# Side-chain swaps in an antibody Fv against a TonB family protein

The starting design was an antibody Fv modelled against a TonB family protein from Mesorhizobium.

Target: MSAAIYACWKPPPGTAGMSLTLRFSLRRNGTLIGKPRATFSDLGTDSALNRAFVASILEALDEALPLPFSDSMGGAIAGRMLAPRFTATFERAS

Starting design: VH: QVQLQESGPGLVKPSETLSLTCTVSGFSGTLYIFHWVRQAPGKGLEWLGVIHSLDITYYNTPFTSRLTISVDTSKNQFSLKLSSVTAADTAVYYCARAKARTIEHWGQGTLVTVSS VL: EIVLTQSPDFQSVTPKEKVTITCRASQSVSTNLHWYQQKPDQSPKLLIKHASQLMSGIPSRFSGSGSGTDFTLTINSLEAEDAATYYCQQSYTTRSTFGQGTKLEIK

Predicted structure:
């Protein structure tokens, strides 16, 4: 479940409509296995803003991990490939 | 908890490259936000740059042509290289780890003197 | 670049007095301003994050306030161990900056 990661995410101003799918796996204790990979992106033409968008997602992941899994959730998630999609919505600038 | 230790030569000649390594312990992730900050003797803190996971880097504007920050995740180390140094680059160099853009863990600092 | 200007540069204070240090940003940083304490020959230590969130283990005599461009750090009843240099730092932009520092000495 990626809700805890989304709760930590603060997309930069000006990124509404951008999206990125980040692929990764977690250990039973909610820590990250290996390096996350972007497997899909729909970004803009401003390379600095694109890098800031990606950095904000990595910051959210860093803040949310390790996820506090119960024993049963840890067993269900461990080693599975997760691919949450991060989409900046037209809400408000932070 | 997370501990950072700077290492490298304490003396560098002008025009050469200053090269430092920060070793991170108590941290097992591949997700990172690492900073370099320096402090000239008797002066304030000067932010040098940051490297995020996926090798996303940002450098303080005066240093963009001279500074390289890199990471070796297999060794839990990240590095600073500053080329073409002068006496103005004499400072204590700190490596640091951030969480959500807030620098929370600092190394002990290492003095680098640039002297002919 | 966002410039952070602290005031005062230096202050000599008597124990148990209230101390206020200000940080002004050249443009809004929202609440992305943080306060650090640095004692002589030591690394900086994070006191307060996001303008007002006191870090675990920091005495409650420390507090922070502000948003936008004007921020304050307050020490309500100064103790001798609070003699240090204090820095504000903004993380609103990807290129972070520090204020010039405020040195507190015990009288």
């Amino acid at each position: 479940m990626s809700a805890a990661i989304y709760a930590c995410w603060k997309p930069p101003p000006g990124t509404a409509g951008m999206s990125l799918t980040l692929r990764f796996s977690l250990r039973r204790n909610g820590t990250l296995i290996g390096k996350p990979r972007a497997t899909f992106s729909d970004l803009g033409t401003d390379s600095a803003l694109n890098r800031a968008f990606v950095a904000s997602i990595l910051e959210a992941l860093d803040e949310a991990l390790p996820l506090p899994f119960s024993d049963s959730m840890g067993g269900a998630i461990a080693g599975r490939m997760l691919a949450p999609r991060f989409t900046a919505t037209f809400e408000r600038a932070s | 908890q997370v501990q950072l230790q700077e290492s490298g030569p304490g003396l560098v000649k002008p025009s050469e490259t200053l090269s430092l390594t920060c070793t991170v312990s108590g941290f097992s992730g591949t997700l990172y936000i690492f900073h370099w900050v320096r402090q000239a003797p008797g002066k304030g803190l000067e932010w040098l740059g940051v490297i995020h996971s996926l090798d996303i880097t940002y450098y303080n504007t005066p240093f963009t042509s001279r500074l390289t920050i890199s990471v070796d995740t297999s060794k839990n180390q990240f590095s600073l290289k500053l080329s073409s140094v002068t006496a103005a680059d004499t400072a204590v160099y700190y490596c640091a780890r951030a969480k959500a853009r807030t620098i929370e863990h600092w190394g002990q600092g290492t003095l680098v003197t640039v002297s002919s | 670049e966002i410039v952070l200007t602290q005031s005062p540069d230096f202050q000599s204070v008597t124990p148990k007095e209230k101390v206020t240090i200000t940080c002004r940003a050249s443009q809004s940083v929202s609440t992305n301003l943080h306060w650090y304490q640095q004692k002589p020959d030591q690394s900086p230590k994070l006191l307060i994050k996001h303008a007002s969130q006191l870090m675990s283990g920091i005495p409650s005599r420390f507090s922070g306030s502000g948003s936008g461009t004007d921020f304050t750090l307050t020490i309500n009843s100064l103790e001798a161990e609070d003699a240090a240099t204090y820095y504000c730092q903004q993380s609103y932009t990807t290129r972070s900056t520090f204020g010039q520092g405020t040195k507190l000495e015990i009288k």

All structures and binding effects were computed, and none was tested by experiment. Residues are numbered sequentially along each chain.

The heavy chain sat against a target helix and a neighbouring loop. CDR-H1 spanned the two, CDR-H2 lay along the helix from target Arg51 to Glu59, and CDR-H3 faced its acidic end, formed by Glu59, Asp62 and Glu63. Each swap was compared with the reference, the best design up to that point.

## Step 1: Heavy K99R

Grafting heavy K99R onto the starting design left its predicted grip on the target about unchanged. In CDR-H3, Lys99 had rested against target Glu63. Arginine instead formed a salt bridge with target Asp62 and hydrogen bonds to the backbone of Asp62, Glu63 and Leu65. These polar contacts brought no clear advantage, and lysine stayed.

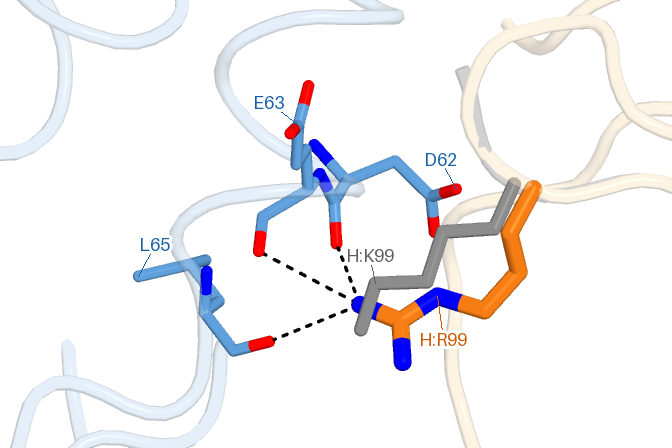
Heavy K99R, with the old side chain gray, the new one orange, and target Asp62, Glu63 and Leu65 blue. In every panel, a dashed line is a polar contact in that particular model; only those that persist from model to model count as bonds in the text.

## Step 2: Heavy L54D

The heavy L54D variant's computed affinity was lower than that of the reference. Leu54, in CDR-H2, had packed against target Leu58, whereas the aspartate variant could not be placed reliably. A charged group probably suited this hydrophobic spot poorly, and leucine was kept.

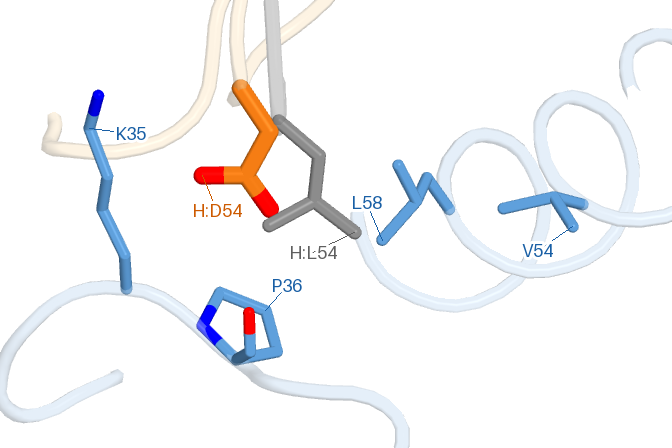
Heavy L54D beside target Lys35, Pro36, Val54 and Leu58.

## Step 3: Heavy L54T

Against the target, the heavy L54T variant was predicted to perform worse than the reference. Its placement was also uncertain. Threonine is uncharged but, like aspartate, smaller and more polar than leucine, suggesting that target Leu58 called for a nonpolar partner with enough reach. Leucine again remained.

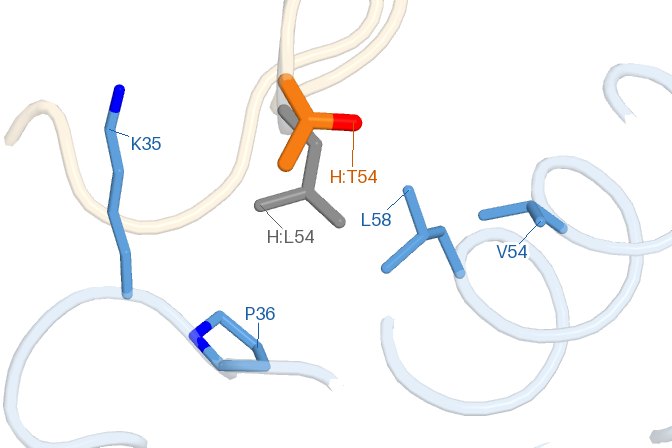
Heavy L54T beside target Lys35, Pro36, Val54 and Leu58.

## Step 4: Heavy H52R

When the binder took on heavy H52R, its modelled engagement with the target was impaired. His52, in CDR-H2, had lain against target Ala55 and Glu59. Arginine might have paired with the glutamate, but no dependable arrangement emerged. A long, flexible side chain perhaps fitted less well than a compact ring, and the swap was dropped.

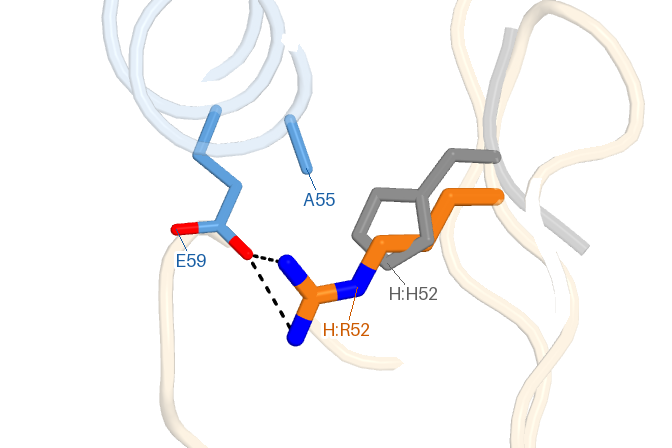
Heavy H52R with target Ala55 and Glu59.

## Step 5: Heavy I56M

With heavy I56M, the binder's predicted hold on the target loosened. Ile56, in CDR-H2, had touched target Arg51 and Val54, while methionine's contacts remained unresolved. Both residues are hydrophobic, so the stiffer, branched shape of isoleucine may have mattered. It was retained.

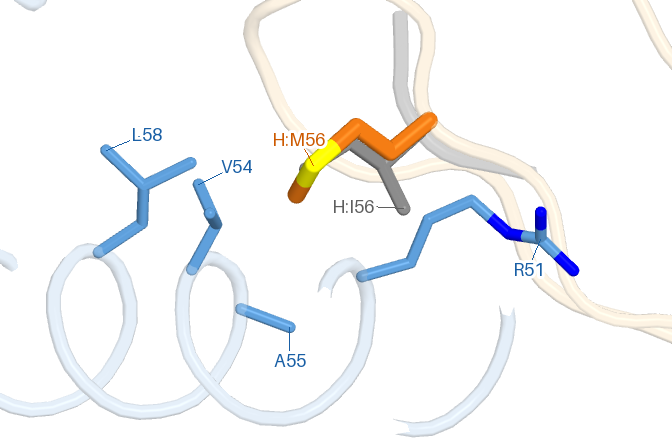
Heavy I56M near target Arg51, Val54, Ala55 and Leu58.

## Step 6: Heavy A98G

Grafting heavy A98G onto the reference made little difference to its expected grip. Ala98, in CDR-H3, had only grazed target Asp62, so its methyl group probably contributed little, although the glycine variant's geometry was uncertain. The reference stood.

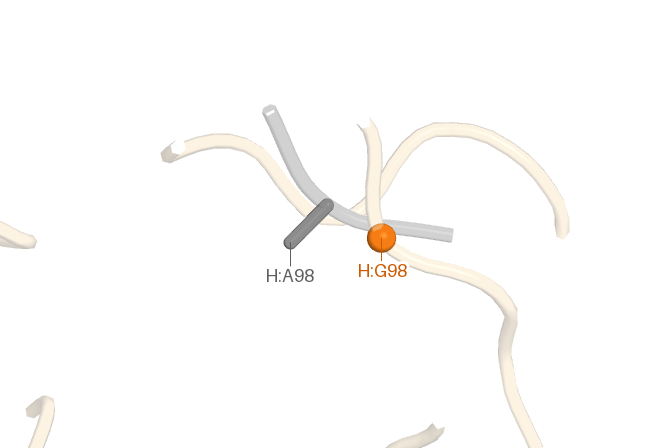
Heavy A98G, with no target residue close enough to be drawn.

## Step 7: Heavy T30G

The heavy T30G variant's predicted affinity was higher than that of the reference. Thr30, in CDR-H1, had packed against target Gly34 and hydrogen-bonded to its backbone. Glycine bonded to the same residue backbone to backbone, while heavy Lys99 lost its packing against target Glu63. Removing the side chain may have let the two loops meet more comfortably. This variant became the reference.

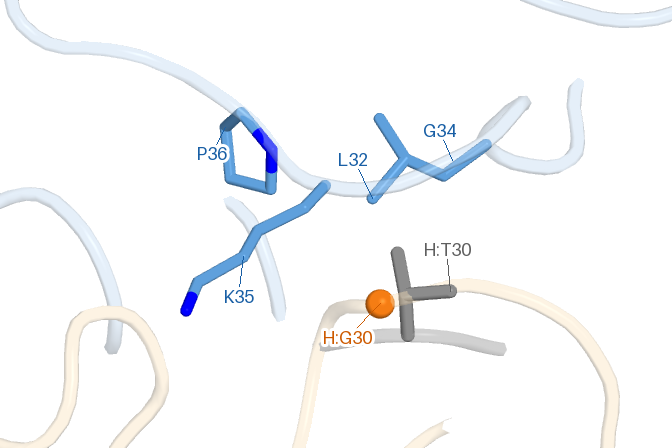
Heavy T30G beside target Leu32, Gly34, Lys35 and Pro36.

## Step 8: Heavy I33L

Against the target, the heavy I33L variant performed far worse than the reference in the predictions. Ile33, in CDR-H1, had leaned on target Glu59, and leucine yielded no trustworthy model of the contact. The two residues are isomers, which pointed to the position of the branch as the likely cause. Isoleucine stayed.

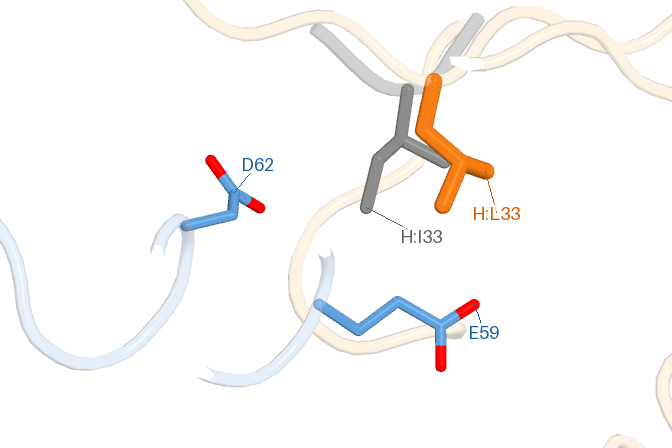
Heavy I33L with target Glu59 and Asp62.

## Step 9: Heavy A100L

When the binder took on heavy A100L, its predicted engagement weakened. In the reference, Ala100 of CDR-H3 touched target Glu63 and hydrogen-bonded through its own backbone to target Asp62. Leucine reached target Glu59 as well as Glu63 but lost that bond. Its bulk may have displaced the backbone, and the swap was discarded.

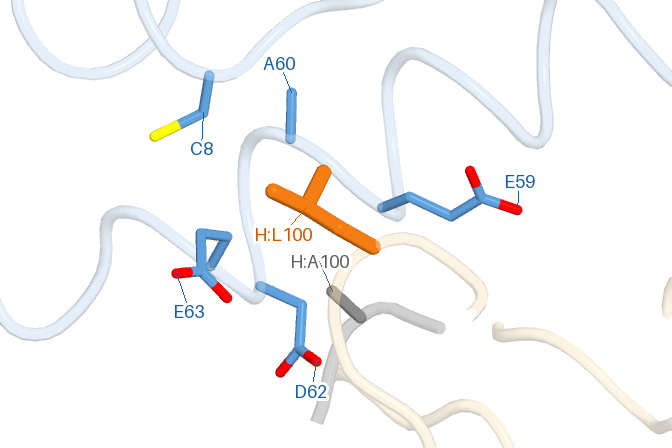
Heavy A100L near target Cys8, Glu59, Ala60, Asp62 and Glu63.

## Step 10: Light M55L

With light M55L, the binder's modelled hold loosened. Neither residue at this CDR-L2 position touched the target consistently, so the contacts did not explain the loss. Methionine was kept.

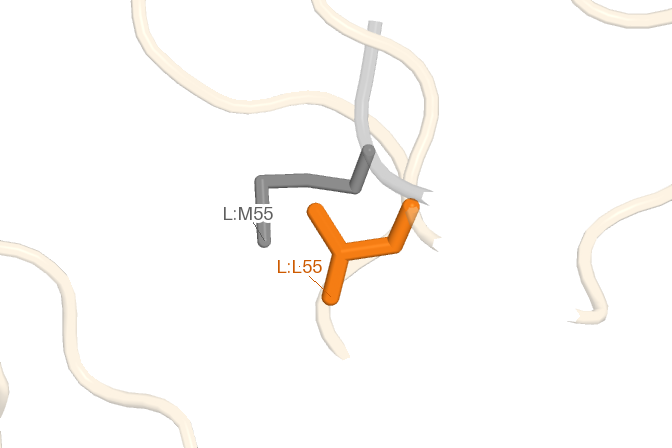
Light M55L, with no target residue near enough to be shown.

## Step 11: Heavy H52Y

Grafting heavy H52Y onto the reference greatly improved its predicted grip. Tyrosine preserved histidine's packing against target Ala55 and Glu59, extended it to Leu58, and added a hydrogen bond to Glu59. Its ring and hydroxyl apparently suited a stretch of helix where nonpolar residues adjoined an acid. The swap joined heavy T30G in the reference.

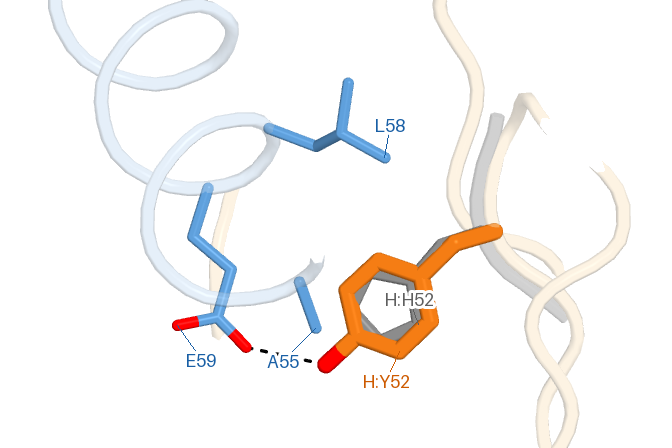
Heavy H52Y with target Ala55, Leu58 and Glu59.

## Step 12: Heavy Y52W

The heavy Y52W variant's computed affinity was far lower than that of the reference. Yet tryptophan, like tyrosine, packed against target Ala55, Leu58 and Glu59 and hydrogen-bonded to Glu59. Heavy Tyr58 even gained a hydrogen bond to the backbone of target Ala48. The contacts left the drop unexplained, though the larger ring may have strained the fit. Tyr52 remained.

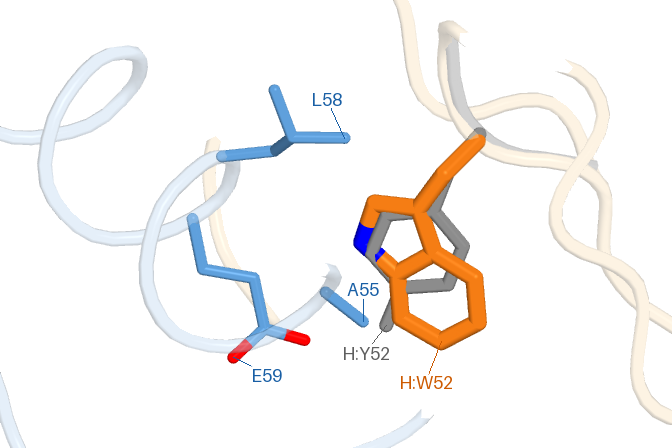
Heavy Y52W with target Ala55, Leu58 and Glu59.

## Step 13: Heavy Y58F

Against the target, the heavy Y58F variant was predicted to outperform the reference. Tyr58, in CDR-H2, had hydrogen-bonded to the backbone of target Ala52, whereas phenylalanine packed against target Arg51, Ala52 and Ala55. Nearby, the backbone of heavy Thr57 gained a hydrogen bond to target Arg51, and heavy Ile56 lost contact with target Ala55. Losing the hydroxyl perhaps let the loop resettle on the helix. The swap was carried forward.

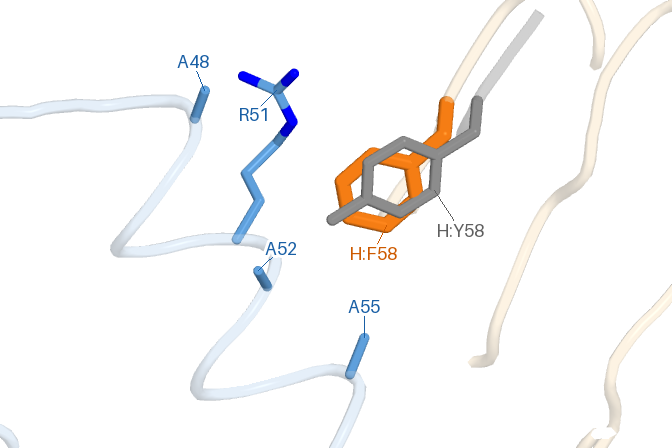
Heavy Y58F beside target Ala48, Arg51, Ala52 and Ala55.

## Step 14: Heavy L31I

When the binder took on heavy L31I, its expected engagement was essentially preserved. Like leucine at this CDR-H1 position, isoleucine touched target Leu32, Leu61 and Asp62, but it traded Leu58 for Pro36. Heavy Ser53 picked up target Leu58, and heavy Leu54 reached target Lys35. This largely nonpolar patch seemed to accept either isomer, and the reference kept leucine.

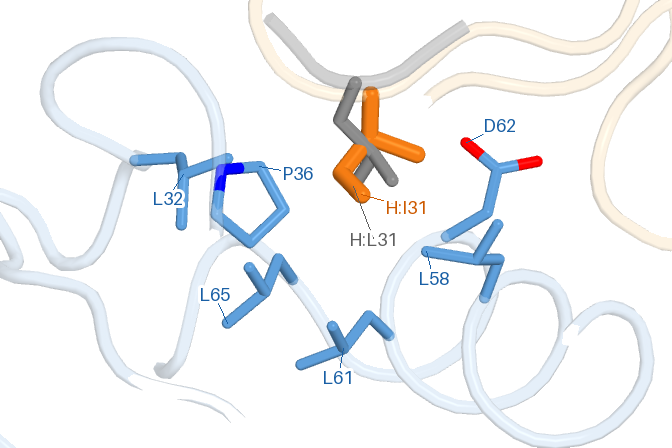
Heavy L31I among target Leu32, Pro36, Leu58, Leu61, Asp62 and Leu65.

## Step 15: Heavy F58Q

With heavy F58Q, the binder's predicted hold was about the same. Glutamine gave up the ring's packing and only brushed target Ala48, Arg51 and Ala52. Meanwhile, heavy Arg101 gained a salt bridge with target Glu63 and a hydrogen bond to the backbone of target Cys8, though it approached the like charge of target Lys10. The gains may have offset the lost packing. Phenylalanine stayed.

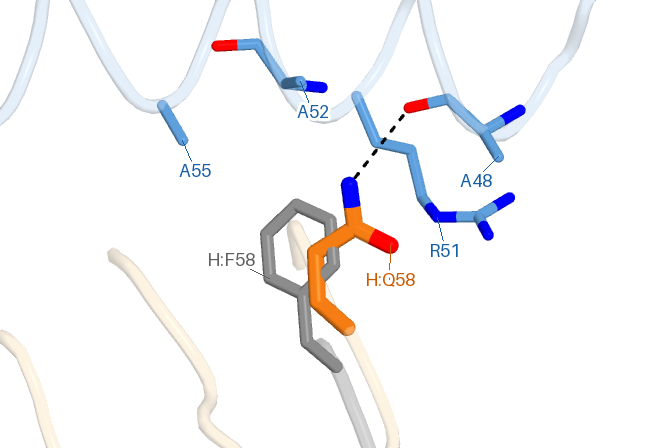
Heavy F58Q beside target Ala48, Arg51, Ala52 and Ala55.

## The final design and the target's preferences

The best design came from step 13. It carried heavy T30G, H52Y and Y58F and was predicted to bind far better than the start, through a confidently modelled interface.

Final design: VH: QVQLQESGPGLVKPSETLSLTCTVSGFSGGLYIFHWVRQAPGKGLEWLGVIYSLDITFYNTPFTSRLTISVDTSKNQFSLKLSSVTAADTAVYYCARAKARTIEHWGQGTLVTVSS VL: EIVLTQSPDFQSVTPKEKVTITCRASQSVSTNLHWYQQKPDQSPKLLIKHASQLMSGIPSRFSGSGSGTDFTLTINSLEAEDAATYYCQQSYTTRSTFGQGTKLEIK

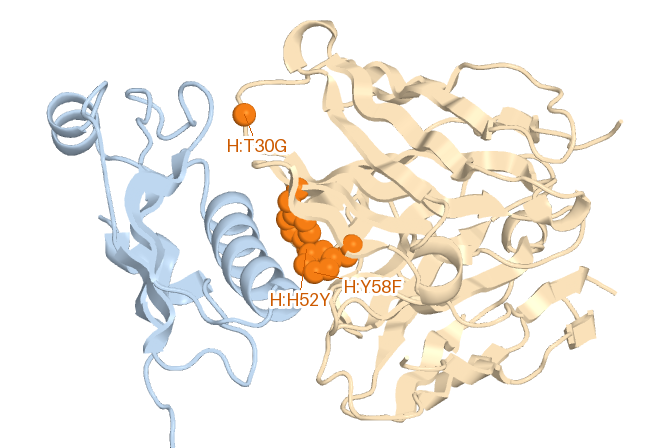
The final complex, with the target pale blue, the binder pale orange and the side chains that differ from the start as orange spheres.

The predictions favored tyrosine at heavy 52 above all, set against target Ala55, Leu58 and Glu59, and glycine at heavy 30 beside the target loop. Branched hydrophobic residues at heavy 31, 33, 54 and 56 supplied the surrounding packing. At heavy 58, phenylalanine beat tyrosine, but glutamine did about as well, so a ring appeared optional. At the helix's acidic end, the models accepted lysine or arginine at heavy 99, preferred alanine to leucine at heavy 100, and paired heavy Arg101, which was never varied, with target Glu59.

The predictions disfavored arginine or tryptophan at heavy 52 and small polar residues at heavy 54. They also warned against treating similar hydrophobic residues as interchangeable: heavy I56M, light M55L and especially heavy I33L all weakened modelled binding.